# A minibinder against an IrrE N-terminal-like domain

Target, an IrrE N-terminal-like domain-containing protein from Corynebacterium: MSYSHSGTQPDPSRVSVSKSDSTSSTHEQTTFNTPMIEALIQAAESRGYRIRWHRGGPKAAWVPAQNAITVQIGMDDVTTLCSLAHELGHAHYGDPPGHHGAHEIRADRFAARLLINPTEYATAEAIYGPHPAAIAAELGVTVNILKSWQQLYTALMVKSS

Starting binder, 69 residues: QEREEEDEDEKKKGKRKDDEEEEDEEEFLRLFKKKMIRRLLKRIKKAVDAGNLHEIQILLAMLFRFIIV

The two are predicted to dock like this:
Amino acid sequence: MSYSHSGTQPDPSRVSVSKSDSTSSTHEQTTFNTPMIEALIQAAESRGYRIRWHRGGPKAAWVPAQNAITVQIGMDDVTTLCSLAHELGHAHYGDPPGHHGAHEIRADRFAARLLINPTEYATAEAIYGPHPAAIAAELGVTVNILKSWQQLYTALMVKSS
Amino acid sequence: QEREEEDEDEKKKGKRKDDEEEEDEEEFLRLFKKKMIRRLLKRIKKAVDAGNLHEIQILLAMLFRFIIV
Repeated sequence: MSYSHSGTQPDPSRVSVSKSDSTSSTHEQTTFNTPMIEALIQAAESRGYRIRWHRGGPKAAWVPAQNAITVQIGMDDVTTLCSLAHELGHAHYGDPPGHHGAHEIRADRFAARLLINPTEYATAEAIYGPHPAAIAAELGVTVNILKSWQQLYTALMVKSS
Repeated sequence: QEREEEDEDEKKKGKRKDDEEEEDEEEFLRLFKKKMIRRLLKRIKKAVDAGNLHEIQILLAMLFRFIIV
């Protein structure tokens, strides 16, 4: 399904962005996710990748020509964490620039494996049911990454038959 | 002779590339978890020294994410 017109046309000069205001609502998530973000940055740098922060591009990107991962400033910590893990997956596999479906799936699975512990997932599923939004919130990941993990889990269950 | 050794190495690298990519991913995940455990232990020690019980509880919860299977 493709969006042919997600049609909001805000003026670029009129972005309602709280640029300077990340207040107490992010402190608890920042405390919980900050060691993970720092660890991902260090893991990327120990492999020779550079981390570059910006305001105007995509949420994140793997830029193989620069051996760099770019990350947008001002995202919440959960989005930053998952975007960084996704791009690290592209970097790990040396993916070319652009969006190739199989490479996107592989990068999402890499991030899910990096960020989600199977025992913690099973506990959350037992508590909340298999609802991705509730589990993603409990585990501190985006819904997109949680769904990628669920697809990996479903594939493993089919093979076990 | 040296060319033959290089060709053999290239063949072995080529044949093992899919297996090595899976092993490289597993090794990366293992090393990341190990580094994360070390980082959390350092921060826990700092929180203990400061008497910050709330931070200790948060950091211990994160640590268990990486040591439980």

The site is mostly helical. Target residues F32, P35, M36, A39, L40, A43, L88, F110 and L114 form a nonpolar surface, bordered by the charged E38, R47, R113 and E120. The binder meets it with two helices and a short tail.

Every structure here is computed, and every gain, loss or tie is an estimate rather than a measurement. Each variant is built on and compared with the template, the best design up to that point.

## Helix 1 and the binder's C-terminal end

What does E21I, written here as E21->I and paired with K35->Q, do in helix 1?

Prediction: The modelled interface holds about level, and the starting design remains the template. Isoleucine rests against target Y93 as the glutamate did. Position 35 trades a faint touch on target S46 for equally faint ones on A39, Q42 and A43. Binder I68 loses its contacts with target N117 and T119 at no evident net cost.

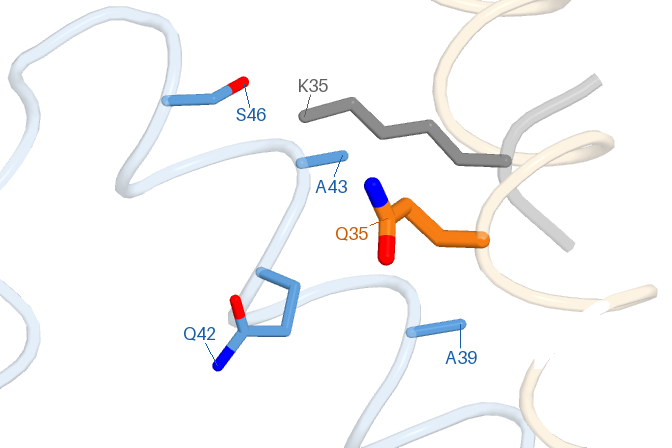
K35->Q near target A39, Q42, A43 and S46, with the old side chain gray, the new one orange and target residues blue. In every panel, a dashed line is a polar contact in that particular model; the text goes by what most predictions agree on, which may be fewer bonds.

What happens with V69->H at the tip of the tail?

Prediction: There is little change in the modelled interface, so valine stays. It only grazes target N117, P118 and T119, whereas histidine makes a backbone hydrogen bond to T119. Such a bond needs no particular side chain, and it comes with lost packing between binder F32 and target M36.

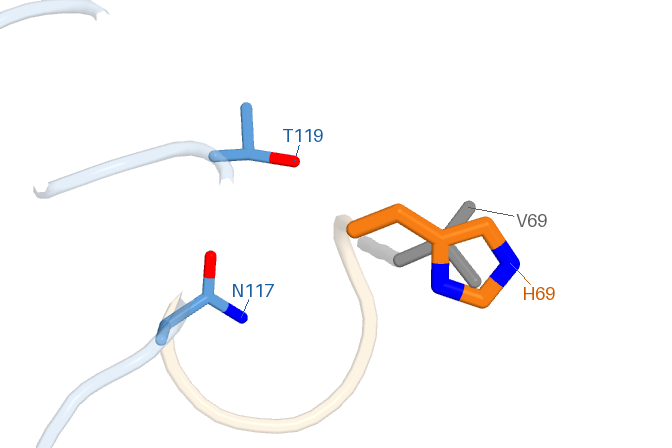
V69->H with target N117 and T119.

How does L29->I fare in helix 1?

Prediction: The modelled interface is essentially unchanged, and leucine is kept. Both isomers pack against target R113 and L114, which suggests that this spot accepts a nonpolar side chain of this size with either branching pattern.

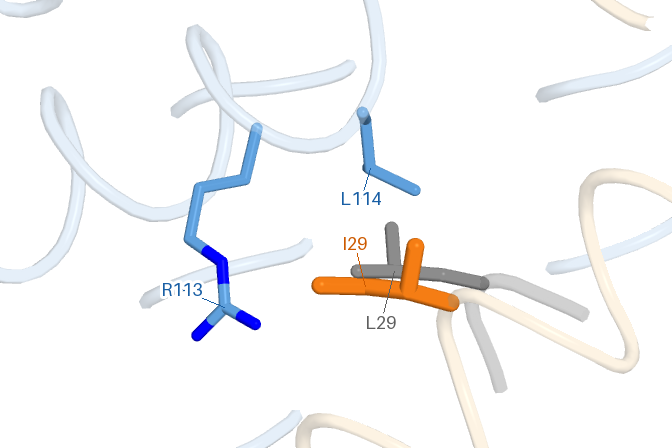
L29->I beside target R113 and L114.

What follows from R65->M in helix 2?

Prediction: The modelled interface deteriorates sharply, and the mutation is dropped. Arginine forms a salt bridge with target E120 and hydrogen-bonds to the backbone of target L139, while its own backbone bonds to target N117. Methionine is long but has neither the charge nor the side-chain donors. The variant cannot be placed reliably on the target, suggesting that arginine helps anchor the binder.

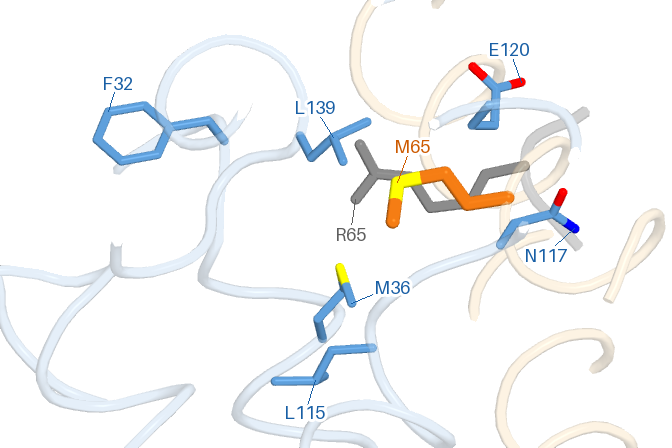
R65->M with target residues including N117, E120 and L139.

## The aromatic face of helix 1 and its surroundings

What does E25->W/R43->M do at two widely spaced points on helix 1?

Prediction: The modelled interface improves, and this variant becomes the template. Tryptophan still packs on target F110 and R113 but gives up glutamate's hydrogen bond to Y93 and salt bridge to R113. Methionine keeps the contact with target P35 without arginine's bridge to E38.

Elsewhere, binder F28 reaches target L40, binder L31 reaches target A43, and binder D24 pairs with target R47, while binder E26 loses its bridge to target R113. Added nonpolar packing may outweigh the lost polar bonds, but neither mutation can be credited alone.

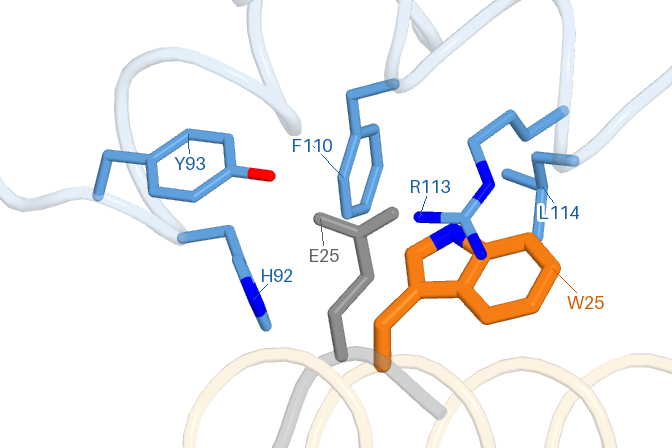
E25->W with target H92, Y93, F110, R113 and L114.

What about E27->F/E55->D, one in each helix?

Prediction: The modelled interface deteriorates, leaving the template as it is. Position 27 only brushes target R47 before and after, and neither acid at 55 holds a steady target contact. The contacts do not explain the loss.

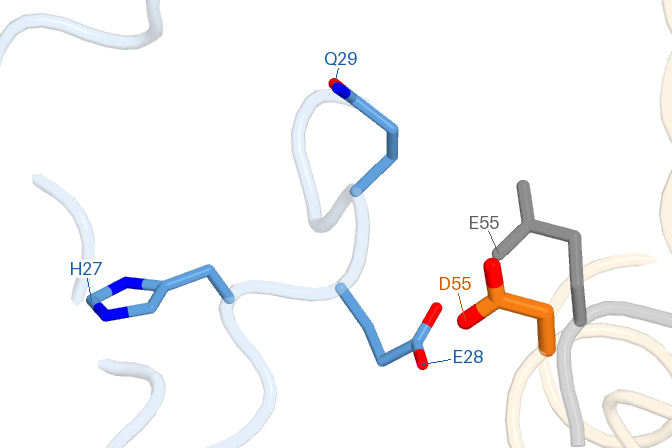
E55->D with target H27, E28 and Q29.

How do the neighboring mutations E27->R/F28->L turn out?

Prediction: With this pair the modelled interface deteriorates, and both are discarded. Phenylalanine spans target L40, A43, R47, L88, F110 and L114, whereas leucine retains only R47, L88 and F110. The smaller side chain probably covers this surface less well. Arginine at 27 also brings a like charge near target R47, though it scarcely makes contact, so the cause may be shared.

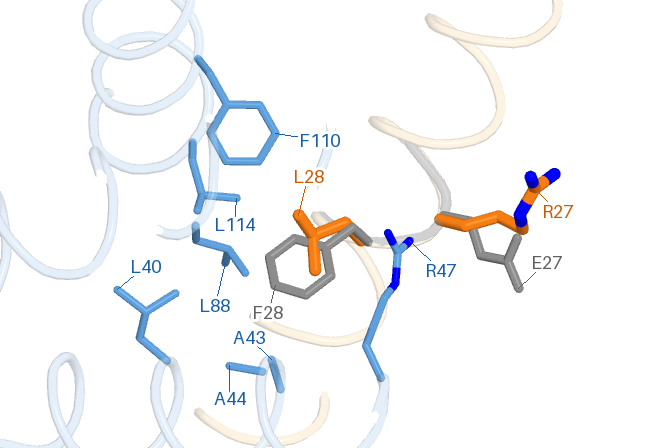
F28->L and E27->R with target residues including L40, R47, L88 and F110.

What does F32->L do one turn along the helix?

Prediction: The modelled interface stays about even, and the template keeps phenylalanine. The binder shifts position: residue 32 leaves target M36 and A39, keeps L40 and L114, and gains A43, L88 and F110. Binder F28 meanwhile loses target L40 and A43. The nonpolar surface seems able to accommodate more than one arrangement.

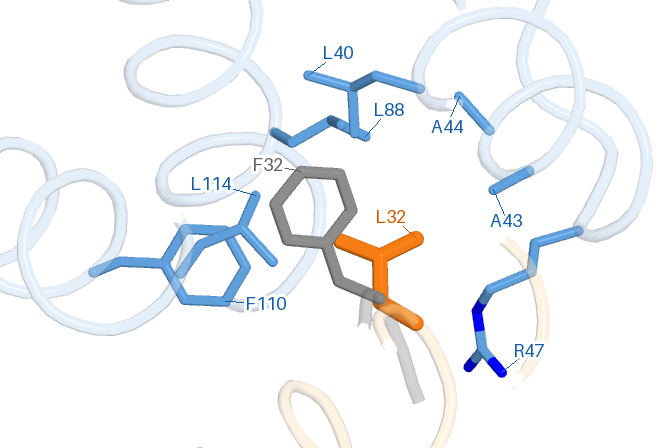
F32->L with target residues including L40, A43, L88 and L114, the old binder laid onto the new pose.

And F32->Y/E55->D?

Prediction: No clear difference appears in the modelled interface, and neither mutation is adopted. Tyrosine keeps target A39, L40 and L114 but loses M36, and its hydroxyl adds no hydrogen bond to the target. Position 55 still has no steady partner. Tolerance of D55 here hints, without proving it, that E27->F caused the earlier loss.

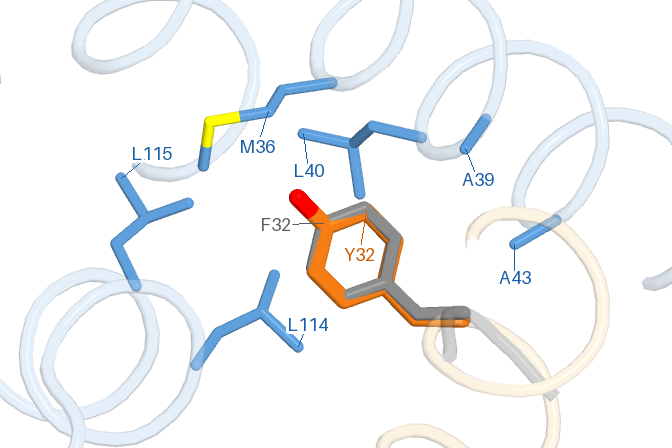
F32->Y with target residues including M36, A39, L40 and L114.

## The borders of the nonpolar surface

What comes of R65->H/V69->P at the C-terminal end?

Prediction: The modelled interface deteriorates, so the template is retained. Histidine packs on target E120 and makes a backbone hydrogen bond to N117, but it is shorter than arginine, mostly uncharged, and forms no salt bridge. Proline loses valine's light touch on target N117. The missing bridge is a plausible cause, although proline may contribute.

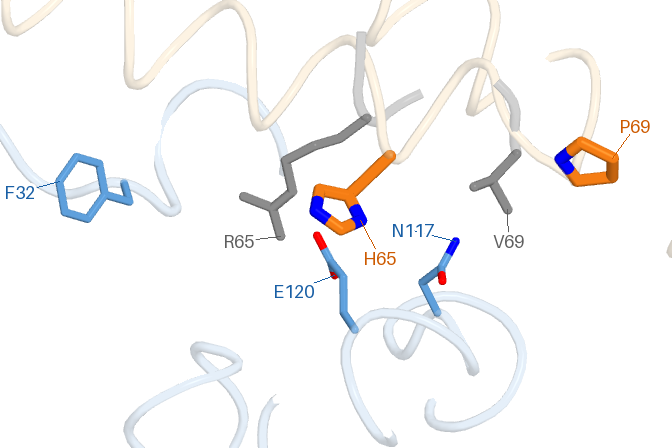
R65->H and V69->P with target F32, N117 and E120.

What if helix 1 exchanges a leucine and a lysine, L31->K/K35->L?

Prediction: The exchange is not kept, because the modelled interface deteriorates. L31 packs on target A43, while K31 finds no lasting contact. Leucine at 35 keeps lysine's packing on target Q42 and A43 but loses A39. The bridge from binder D24 to target R47 also goes. Thinner coverage of the two alanines may be part of the cost.

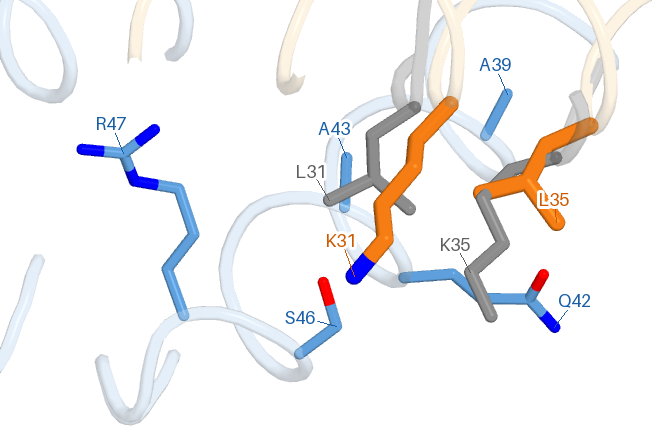
K35->L and L31->K with target A39, Q42, A43, S46 and R47.

What does R39->V do further along helix 1?

Prediction: The modelled interface improves, and V39 enters the template. Arginine packs against target E38 and forms a salt bridge with it. Valine gives up the bridge but packs on target P35, E38 and A39. A compact nonpolar group apparently suits the proline and alanine better, and an exposed ion pair may be worth little when water competes for both charges.

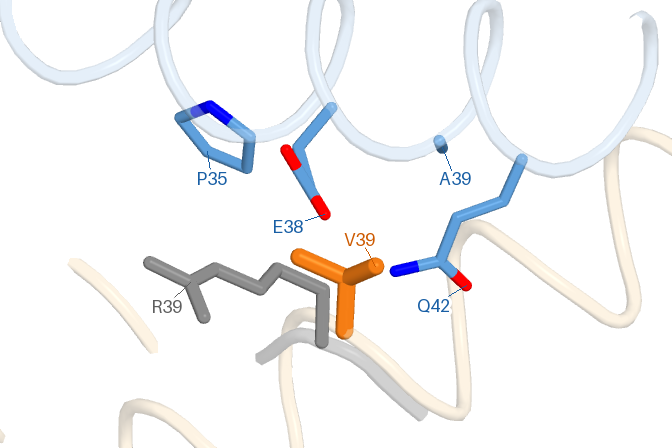
R39->V with target P35, E38, A39 and Q42.

## The acidic stretch of helix 1

What is the effect of D24->A/W25->E, which returns position 25 to its starting residue?

Prediction: The modelled interface improves, making this the new template. Tryptophan packs on target F110, R113 and L114. Glutamate keeps F110 and restores the hydrogen bond to Y93 and the salt bridge to R113. Position 24 lies just within reach of the target with either residue.

The binder also shifts. Its E21 pairs with target R106, its L29 reaches target F110, and its F28 gains target H92 while leaving L40, A43 and L114. Neither mutation is isolated, but the design evidently does not need tryptophan in this setting.

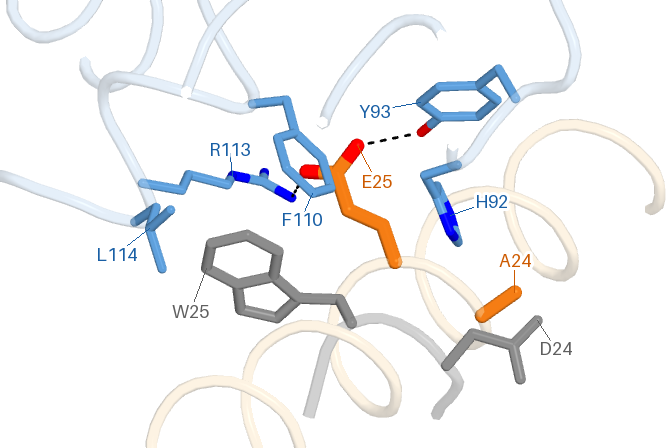
W25->E and D24->A with target H92, Y93, F110, R113 and L114.

How does E22->N/L59->E compare?

Prediction: The modelled interface is much the same, and the template stands. Asparagine replaces a salt bridge to target R113 with a hydrogen bond. In helix 2, glutamate packs on target P35 as leucine did, presumably through its methylene groups, and binder I58 joins it there. Each position keeps its partner despite the changed charge.

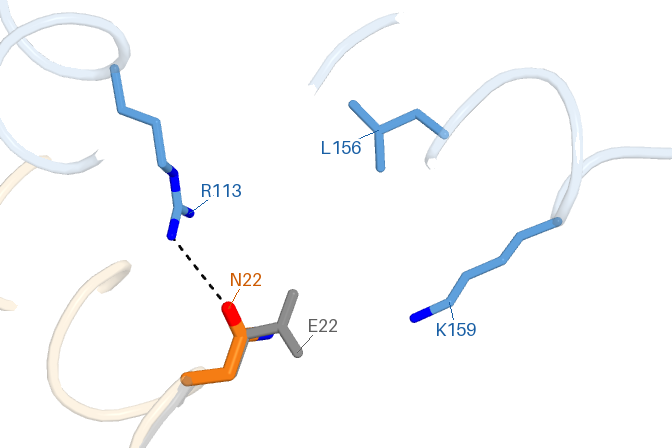
E22->N with target R113, L156 and K159.

What happens with E25->R/F28->L?

Prediction: Here the modelled interface deteriorates severely, and E25 and F28 stay. Arginine merely packs on target Y93, losing the hydrogen bond to it, the contact with F110 and the bridge to R113. Leucine keeps only target H92, letting go of R47, L88 and F110. Binder E21 also loses its bridge to target R106. Charge repulsion and reduced packing could both contribute.

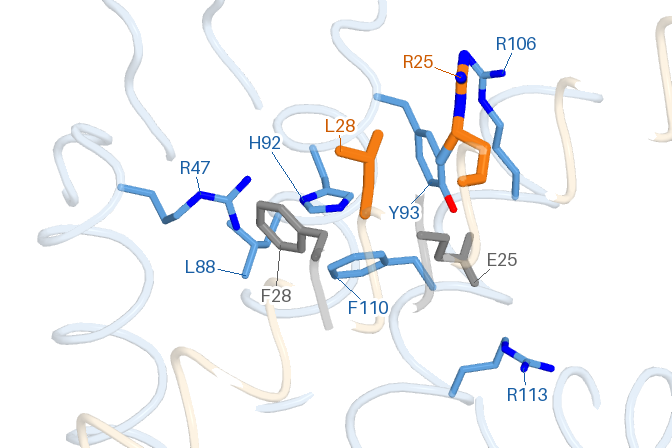
E25->R and F28->L with target residues including Y93, R106, F110 and R113.

What does shortening an acid, E21->D, do?

Prediction: The modelled interface neither improves nor deteriorates appreciably, and glutamate remains. Aspartate still packs on target Y93 but no longer bridges to R106, while binder R65 adds packing on target L139. The R106 bridge therefore looks dispensable.

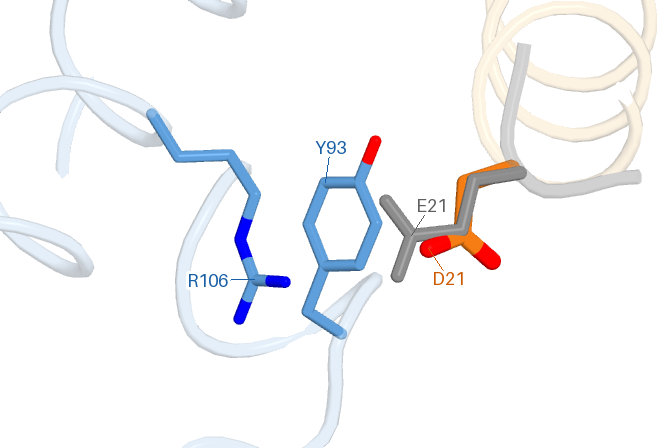
E21->D with target Y93 and R106.

## The two helices around target M36 and A39

What results from K33->W/F66->I, one in each helix?

Prediction: The modelled interface deteriorates greatly, and the pair is set aside. Lysine hydrogen-bonds to the backbone of target R113 and packs on L114, whereas tryptophan only skims L114. F66 packs on target M36, but the smaller isoleucine has no steady contact. Both positions lose their hold, and their shares of the cost cannot be separated.

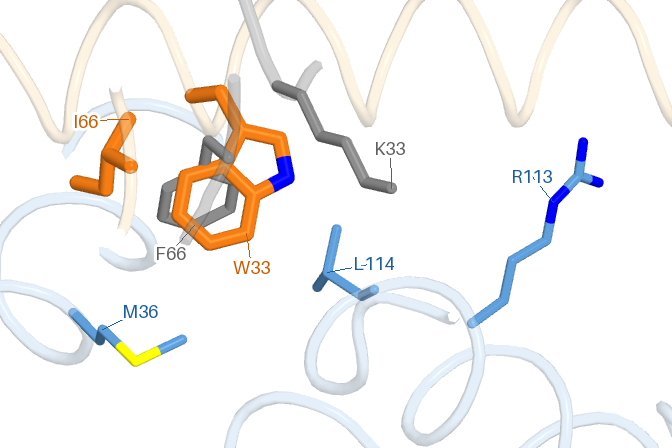
K33->W and F66->I with target M36, R113 and L114.

How does R65->W fare in helix 2?

Prediction: The modelled interface deteriorates, and arginine is kept. Tryptophan preserves the backbone bond to target N117 and the packing on E120, but not the salt bridge or the bond to the L139 backbone. Binder V69 also loses its backbone bond to target T119. Together with methionine and histidine, this suggests that bulk cannot replace arginine's charged, hydrogen-bonding tip.

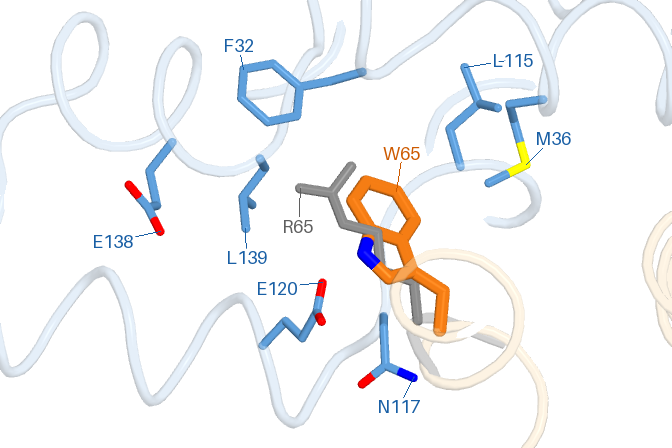
R65->W with target residues including N117, E120 and L139.

What does one more carbon, V39->I, do in helix 1?

Prediction: The modelled interface remains comparable, so valine stays. In this template it packs on target A39 and Q42. Isoleucine adds target A43, and binder M43 gains target A39, with no clear benefit. Either branched nonpolar side chain seems to fit.

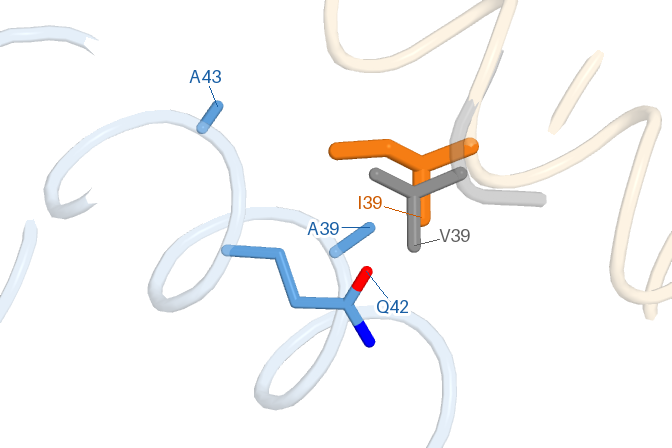
V39->I with target A39, Q42 and A43.

## The whole interface

The best design is the template produced by D24->A/W25->E: QEREEEDEDEKKKGKRKDDEEEEAEEEFLRLFKKKMIRVLLKMIKKAVDAGNLHEIQILLAMLFRFIIV

It differs from the start by D24->A/R39->V/R43->M. Its modelled interface improves greatly on the original and is predicted with confidence.

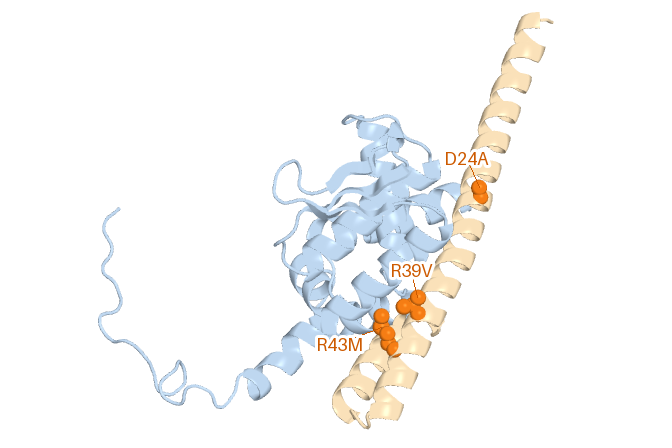
The final complex, with the target pale blue, the binder pale orange and side chains that differ from the start as orange spheres.

The predictions favor a nonpolar face on helix 1, with binder F28, L29, F32 and M36 covering target L40, L88, F110 and L114. Position 29 tolerates isoleucine, and 32 tolerates leucine or tyrosine. Phenylalanine appears preferable at 28, although leucine is only tested there alongside other mutations. Facing target P35 and A39, valine or isoleucine at binder 39 is favored over arginine, and the best design also has a nonpolar methionine at 43.

Among charged residues, the predictions most clearly favor binder R65, paired with target E120 and the backbone of L139. Binder E25 suits target Y93 and R113, while the bridges from binder E21 and E22 seem optional. They argue against replacing R65, reversing the charge at 25 while shrinking 28, swapping L31 and K35, or giving up K33 and F66 together.